# Shaping a helical minibinder against a DUF3305 protein

The starting design was a 70-residue helical minibinder, modelled with its second helix lying across a DUF3305 domain-containing protein from Gammaproteobacteria.

Target sequence: MTATNSDHRRDHNPSQFNVSVIIQQSPSDSRWLEDRWEAVGVVATLEEERLDRAGPSLIHQEGPVSHYLYPGFTLRLHEDECESYYYNLLSSQPHCYVVANLDDQGKPNPFLVSLSYDEAHAYLEGDDTVYTVPVPAELYRWTEAFVLDHYAPQKRTKRKRADWKSAARGPGDHEA

Starting binder: MSIEEEYEGLRRDYEAFKASGDPDIEALKHAFFNLMIAFQRYKQSGERDPELAAKFERLIAQFKELIASQ

At one end of that helix, binder Glu26 and the nearby loop residue Asp24 met target Tyr87. In the middle, binder His30, Phe33, Asn34 and Ile37 covered a largely aromatic and aliphatic patch around target Tyr97, Tyr117 and Leu124. Farther along, binder Gln40 and Gln44 hydrogen-bonded to the target strand carrying Thr129 and Val130.

All structures and binding outcomes here come from computation, with no experiment behind them. Each step was compared with the parent, the best design up to that point.

## The strand contacts and the flanks of helix 2

Step 1, Ala27→Gly + Gln44→Arg, gave a better predicted binder and became the parent. Position 27 only grazed target Tyr87 before and after. Arg44 replaced a hydrogen bond to target Thr129 with a salt bridge to target Glu38, while lying against Thr129 and Tyr131. Its reach and positive charge probably explain the gain, though binder Ile37 also traded target Leu124 for Tyr97.

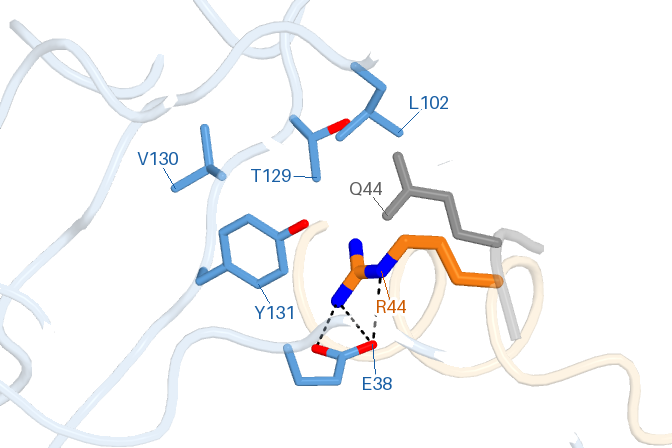
Gln44→Arg near target Glu38, Thr129 and Tyr131, with the old side chain gray, the new one orange and target residues blue. Throughout, dashed lines are the polar contacts of just the one model drawn; the discussion ignores those that don't recur across predictions.

In step 2, Arg44→Lys + Glu47→Gln made a poorer predicted binder. Loop position 47 stayed clear of the target. Lysine kept the charge but lost the salt bridge, and binder Gln40 let go of the target strand. Arginine's broad guanidinium group therefore seemed to offer more than charge.

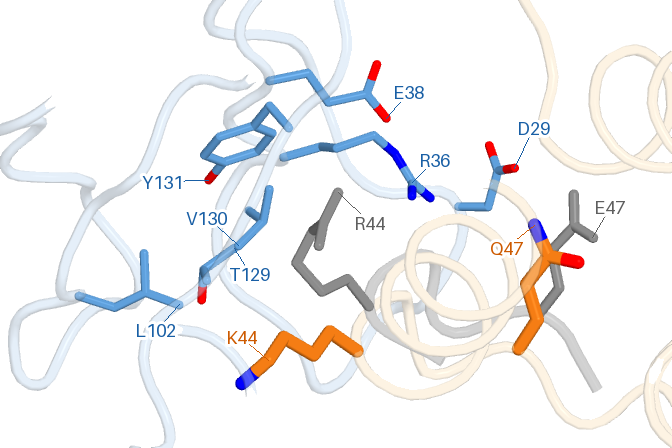
Arg44→Lys + Glu47→Gln, with target Asp29, Glu38, Thr129 and Tyr131.

Asn34→Asp + Gln40→Trp, step 3, produced a far poorer predicted binder. Asn34 had touched target His95 and hydrogen-bonded to Tyr97, while Gln40 had bonded to the target's Val130 backbone. Those contacts vanished as the binder docked differently, with Trp40 near target Ile59 and Leu69. Either the new charge or the bulky ring could have been responsible.

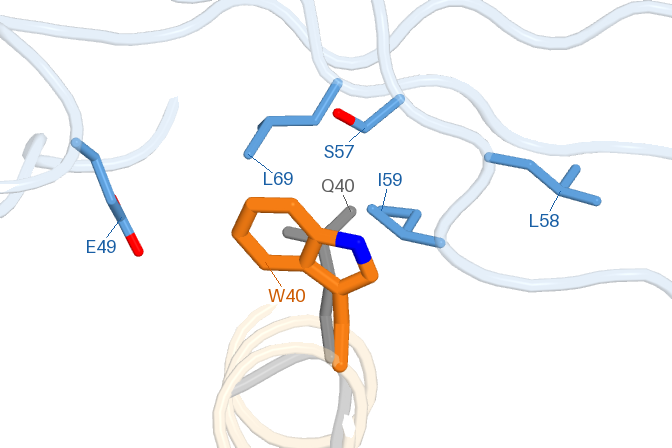
Gln40→Trp near target Ile59 and Leu69, with the old binder laid onto the new pose.

Step 4 tried Asp24→Leu + Arg44→Asn, and the result was a poorer predicted binder. Leu24 still rested on target Tyr87 and reached Lys158, but could not keep aspartate's hydrogen bond. The short Asn44 lost hold of the target, and binder Gln40 again released the strand, suggesting that Arg44 helped steady its neighbour.

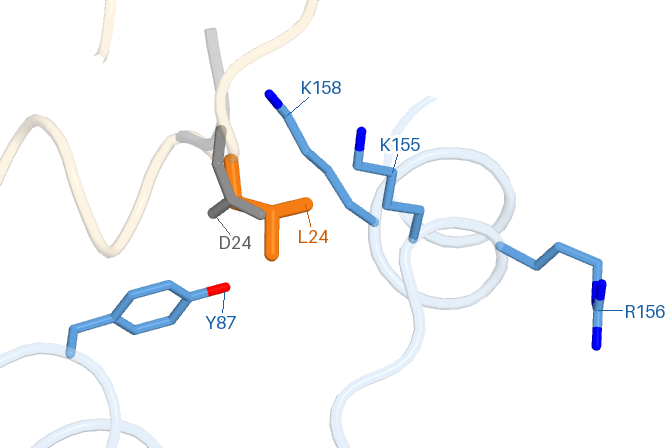
Asp24→Leu beside target Tyr87 and Lys158.

With Asn34→Gln + Glu47→Asn in step 5, predicted binding was essentially unchanged, and the parent was kept. Gln34 gave up the contacts with target His95 and Tyr97, and position 47 remained free. The binder moved a little, its Phe32 finding target His121 as its His30 left Asn88. The Asn34 hydrogen bond appeared dispensable.

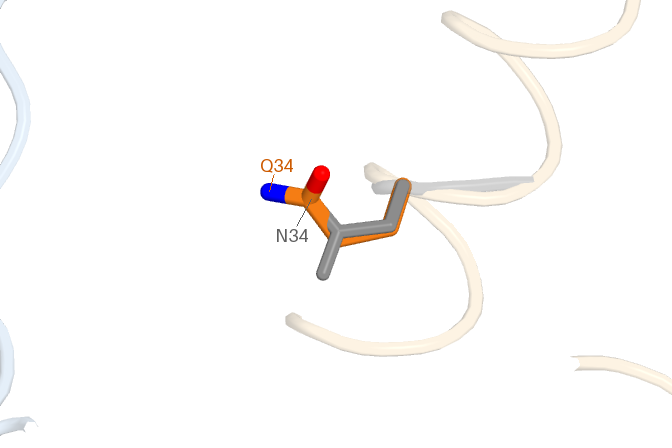
Asn34→Gln, with the old binder laid onto the new pose and no target residue close enough to draw.

A far poorer predicted binder came from step 6, Asn34→Asp + Arg44→His. The complex could not be modelled reliably. Histidine, short and mostly neutral, was unlikely to replace the salt bridge to target Glu38. Asp34 may also have hurt by bringing charge to a site where a neutral amide had been tolerated.

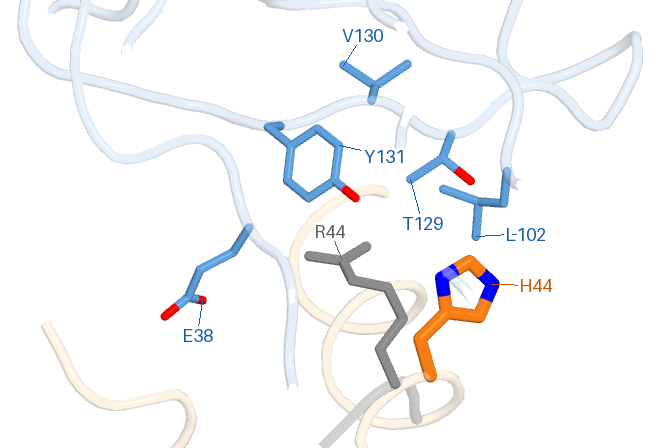
Arg44→His, with target Glu38, Thr129 and Tyr131.

Step 7, Glu26→Val + Gln40→Met, also yielded a far poorer predicted binder, with no dependable placement. Glu26 had sat close to the like charge of target Glu83, but it also lay against Tyr87 and hydrogen-bonded to Tyr117. The new side chains could replace neither that bond nor Gln40's bond to the target backbone, a plausible cause of the decline.

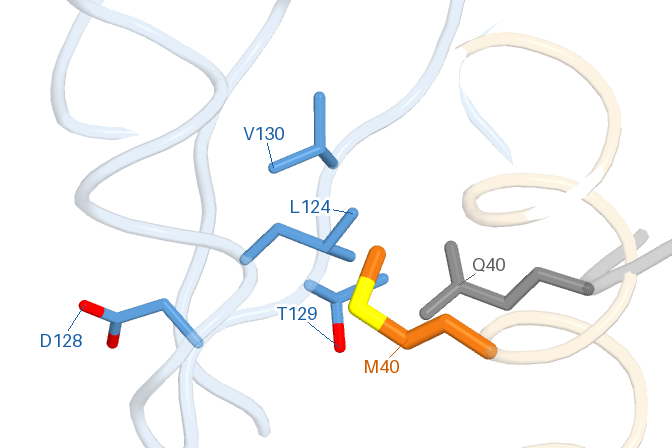
Gln40→Met, with target Leu124, Asp128, Thr129 and Val130.

## The middle of helix 2 and its neighbours

Met1→Pro + Ile37→Val, in step 8, gave a far better predicted binder, and both changes were carried forward. The binder's first residue lost a faint contact with target Gln93. Ile37 had touched target Tyr97, Val130 and Thr132, whereas Val37 kept only Val130. Fewer contacts do not explain a gain, but the binder shifted, and the smaller side chain may have let it seat better.

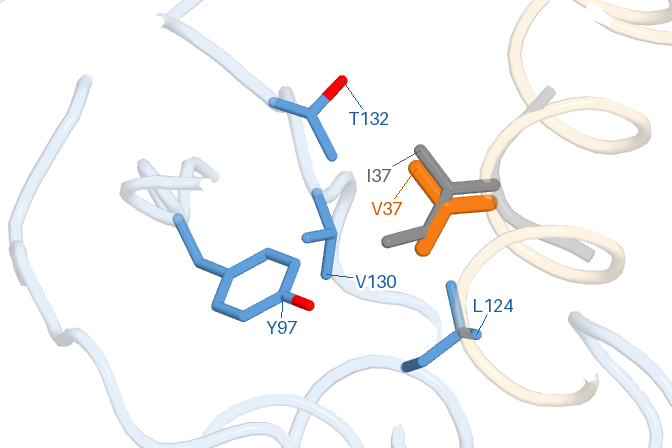
Ile37→Val among target Tyr97, Leu124, Val130 and Thr132.

Step 9 introduced Gln40→His + Ile67→Thr and made a far poorer predicted binder. In the new parent, Gln40 lay against target Leu124 and Thr129 and hydrogen-bonded to the backbone of Asp128 and Val130. His40 instead met target Ile59 in a different docking arrangement. Position 67, in helix 3, stayed off the interface, so loss of the flexible amide was the likelier cause.

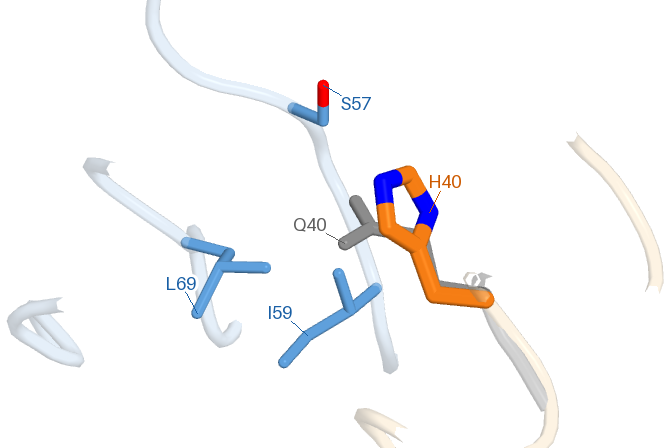
Gln40→His near target Ser57, Ile59 and Leu69, with the old binder laid onto the new pose.

After Gly27→Ile + Gln40→Thr in step 10, the design was a far poorer predicted binder whose position was uncertain. Threonine is polar but was probably too short to reach the target backbone. Isoleucine also added bulk where glycine had just skimmed target Tyr87.

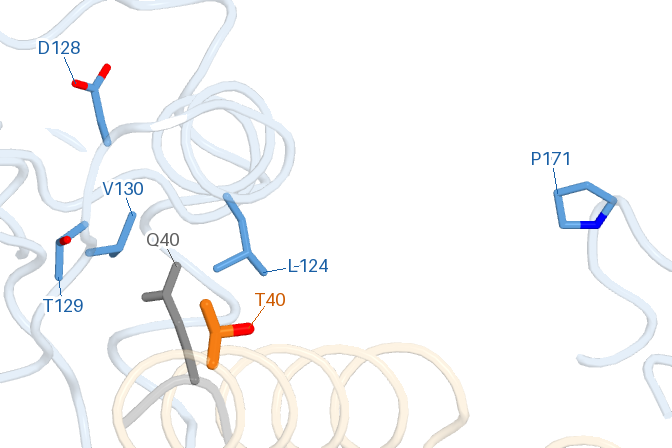
Gln40→Thr, with target Leu124, Asp128, Thr129 and Val130.

## The interface rim and the supporting helices

Step 11 combined Phe32→Met + Ser45→Trp + Ala68→Glu into a poorer predicted binder. On helix 2, Phe32 had rested against target Trp164, whereas Met32 only brushed His121. Trp45 built on serine's faint contact with target Arg36 and hydrogen-bonded to Glu38, and binder Met36 gained target His121. Position 68, in helix 3, stayed out of contact. The additions may not have repaid the lost aromatic pairing.

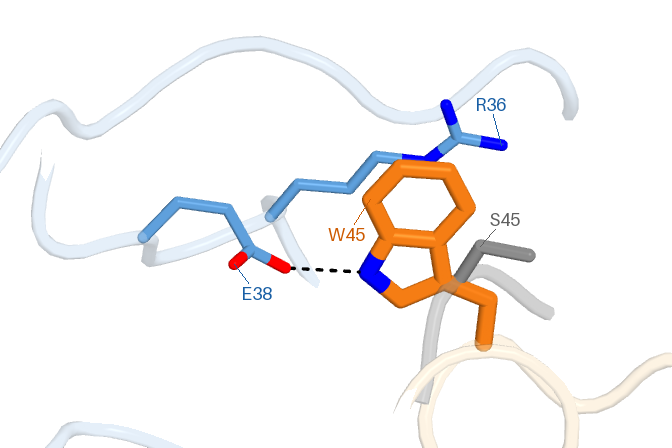
Ser45→Trp beside target Arg36 and Glu38.

Glu6→His + Lys64→Val made step 12 a far poorer predicted binder, with no trustworthy model of the complex. Glu6 in helix 1 had only grazed target Thr132, and Lys64 in helix 3 had only grazed target Ala168. Such light contacts do not explain so large a drop.

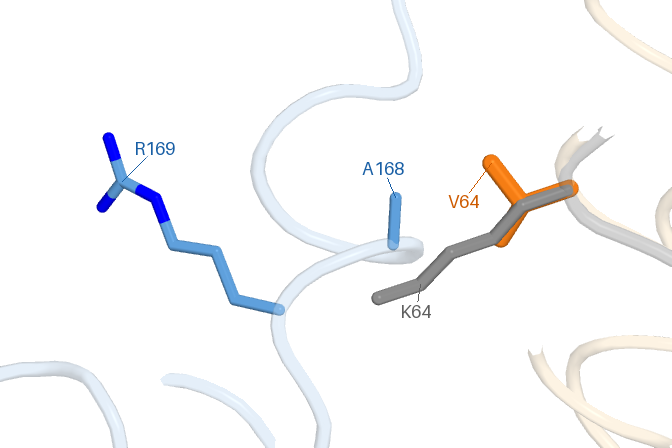
Lys64→Val near target Ala168 and Arg169, with the variant laid onto the earlier design's pose.

For step 13, Lys29→Phe + Lys43→Glu, the outcome was a poorer predicted binder. Both sat on helix 2, where Phe29 kept lysine's contact with target Tyr117 but lost Trp164, and position 43 remained free. As the binder shifted, its Val37 reached target Thr132 and its Arg41 paired with target Glu38. Binder Gln40 lost its backbone hydrogen bonds, however, which probably outweighed those gains.

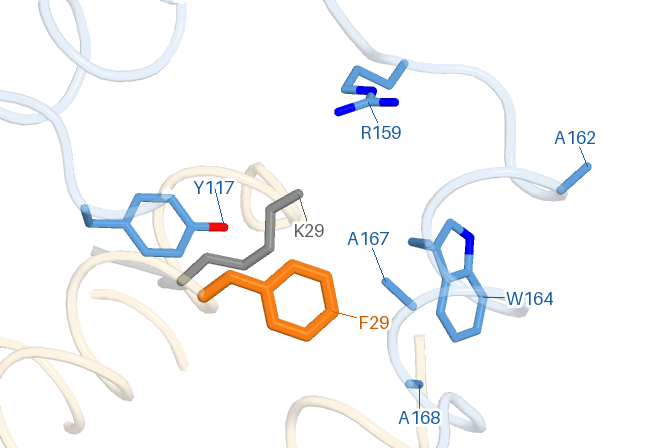
Lys29→Phe, with target Tyr117, Arg159 and Trp164.

## The aromatic patch and surrounding positions

Step 14, His30→Phe + Tyr42→Phe + Glu65→Ala, gave a better predicted binder and became the parent. Phe30 surrendered a hydrogen bond to target Tyr97, kept Asn88 and Tyr117, and added Tyr87 and Ser91. A nonpolar ring plausibly suited this tyrosine-lined surface. Positions 42 and 65 made no lasting target contact, though indirect effects could not be excluded.

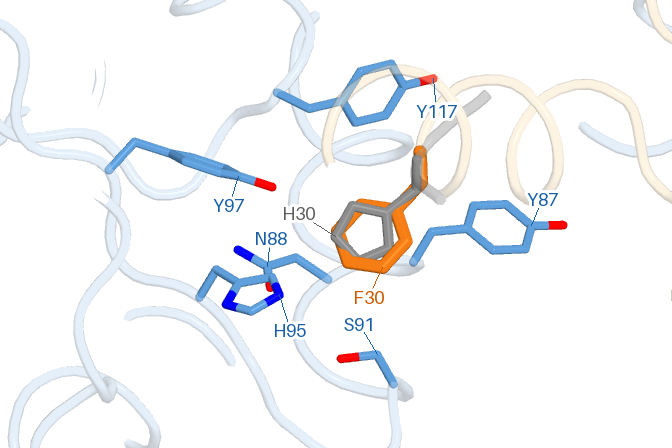
His30→Phe among target Tyr87, Asn88, Ser91, Tyr97 and Tyr117.

Leu28→Met + Glu47→Arg left step 15 neither a better nor a poorer predicted binder, and the parent stayed. Neither position 28 in helix 2 nor position 47 in the loop engaged the target, which may be why even a charge reversal mattered little.

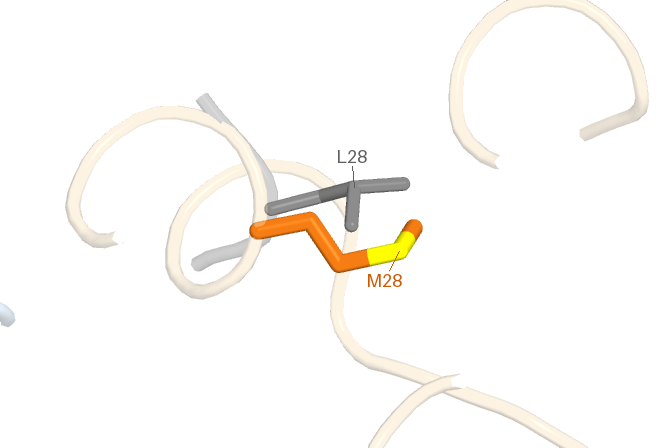
Leu28→Met, with no target residue close enough to draw.

In step 16, Gly27→Ile + Lys43→Leu + Lys64→Trp led to a far poorer predicted binder. Ile27 pressed against target Tyr87, while positions 43 and 64 stayed off the target. The binder shifted, its Asn34 meeting target His95 and its Arg44 losing the salt bridge. Bulk at position 27 may have nudged the helix out of place.

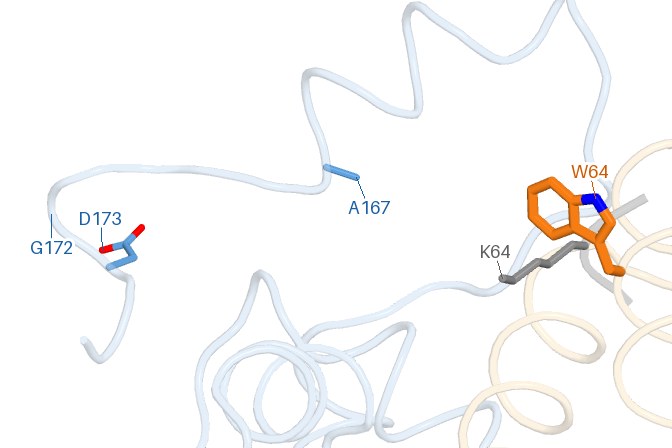
Lys64→Trp near target Ala167, Gly172 and Asp173.

Step 17, Lys29→Gln + Arg44→Phe + Lys64→Phe, was a far poorer predicted binder that could not be placed reliably. Lys29 had lain against target Tyr117, and Lys64 had been free. Phenylalanine could not reproduce Arg44's pairing with target Glu38, a likely contributor to the loss.

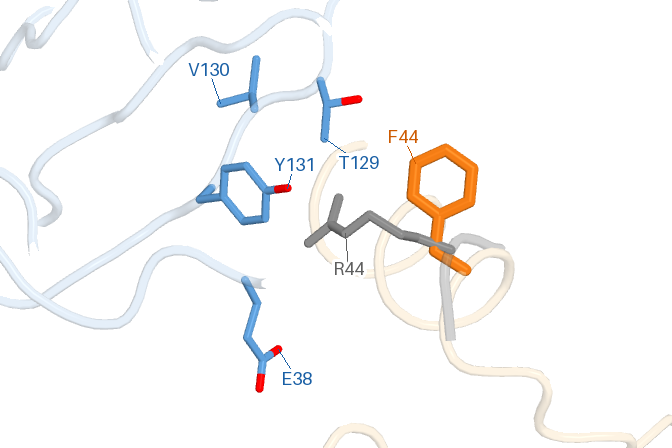
Arg44→Phe, with target Glu38, Thr129, Val130 and Tyr131.

Phe33→Leu + Gln40→Leu in step 18 resulted in a far poorer predicted binder. Phe33 had nestled among target Tyr97, Tyr117, Ala120, His121 and Leu124. The binder now docked differently, with Leu33 against target Ile22 and His67 and Leu40 making only glancing contacts. Removing both the central ring and the backbone-binding amide probably left too little to hold the original site.

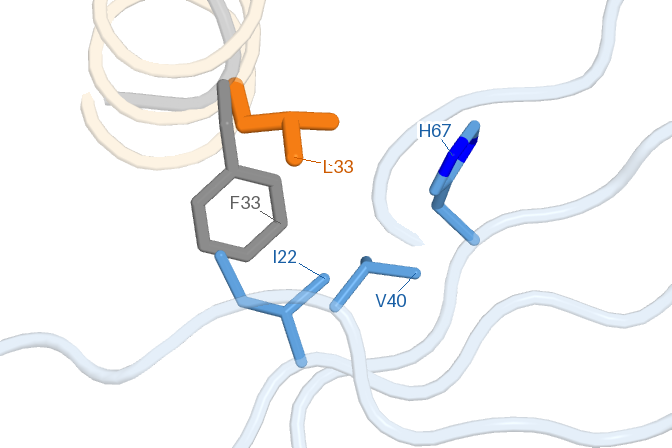
Phe33→Leu near target Ile22, Val40 and His67, with the old binder laid onto the new pose.

## What the target favors

The best design came from step 14. It was a far better predicted binder than the start, with a confidently modelled interface, and carried Met1→Pro + Ala27→Gly + His30→Phe + Ile37→Val + Tyr42→Phe + Gln44→Arg + Glu65→Ala.

Final binder: PSIEEEYEGLRRDYEAFKASGDPDIEGLKFAFFNLMVAFQRFKRSGERDPELAAKFERLIAQFKALIASQ

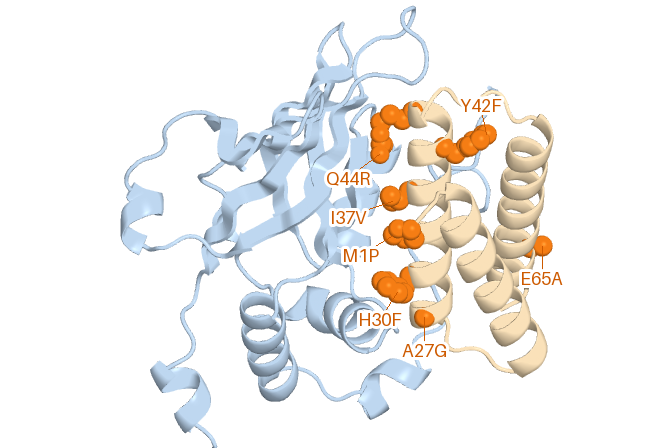
The final complex, with the target pale blue, the binder pale orange and side chains that differ from the start as orange spheres.

Because changes always came in groups, individual preferences remain inferences. The predictions favor aromatic rings at binder positions 30 and 33 against the target's tyrosine-rich patch, and a compact hydrophobic residue at 37 over target Val130. They favor glutamine at 40 to bond with the target backbone, and arginine at 44 to pair with target Glu38 while lying along Tyr131. At the other end, they favor keeping binder Asp24 and Glu26 as hydrogen-bond partners for target Tyr87 and Tyr117, with Lys29 beside Tyr117 and little bulk at 27.

The predictions argue most consistently against replacing Gln40 or Arg44. Designs with aspartate at 34, isoleucine at 27 or a hydrophobic residue at 64 also fared badly, whereas loop position 47 tolerated variation. Extra contacts at the rim did not improve predicted binding when established ones were lost.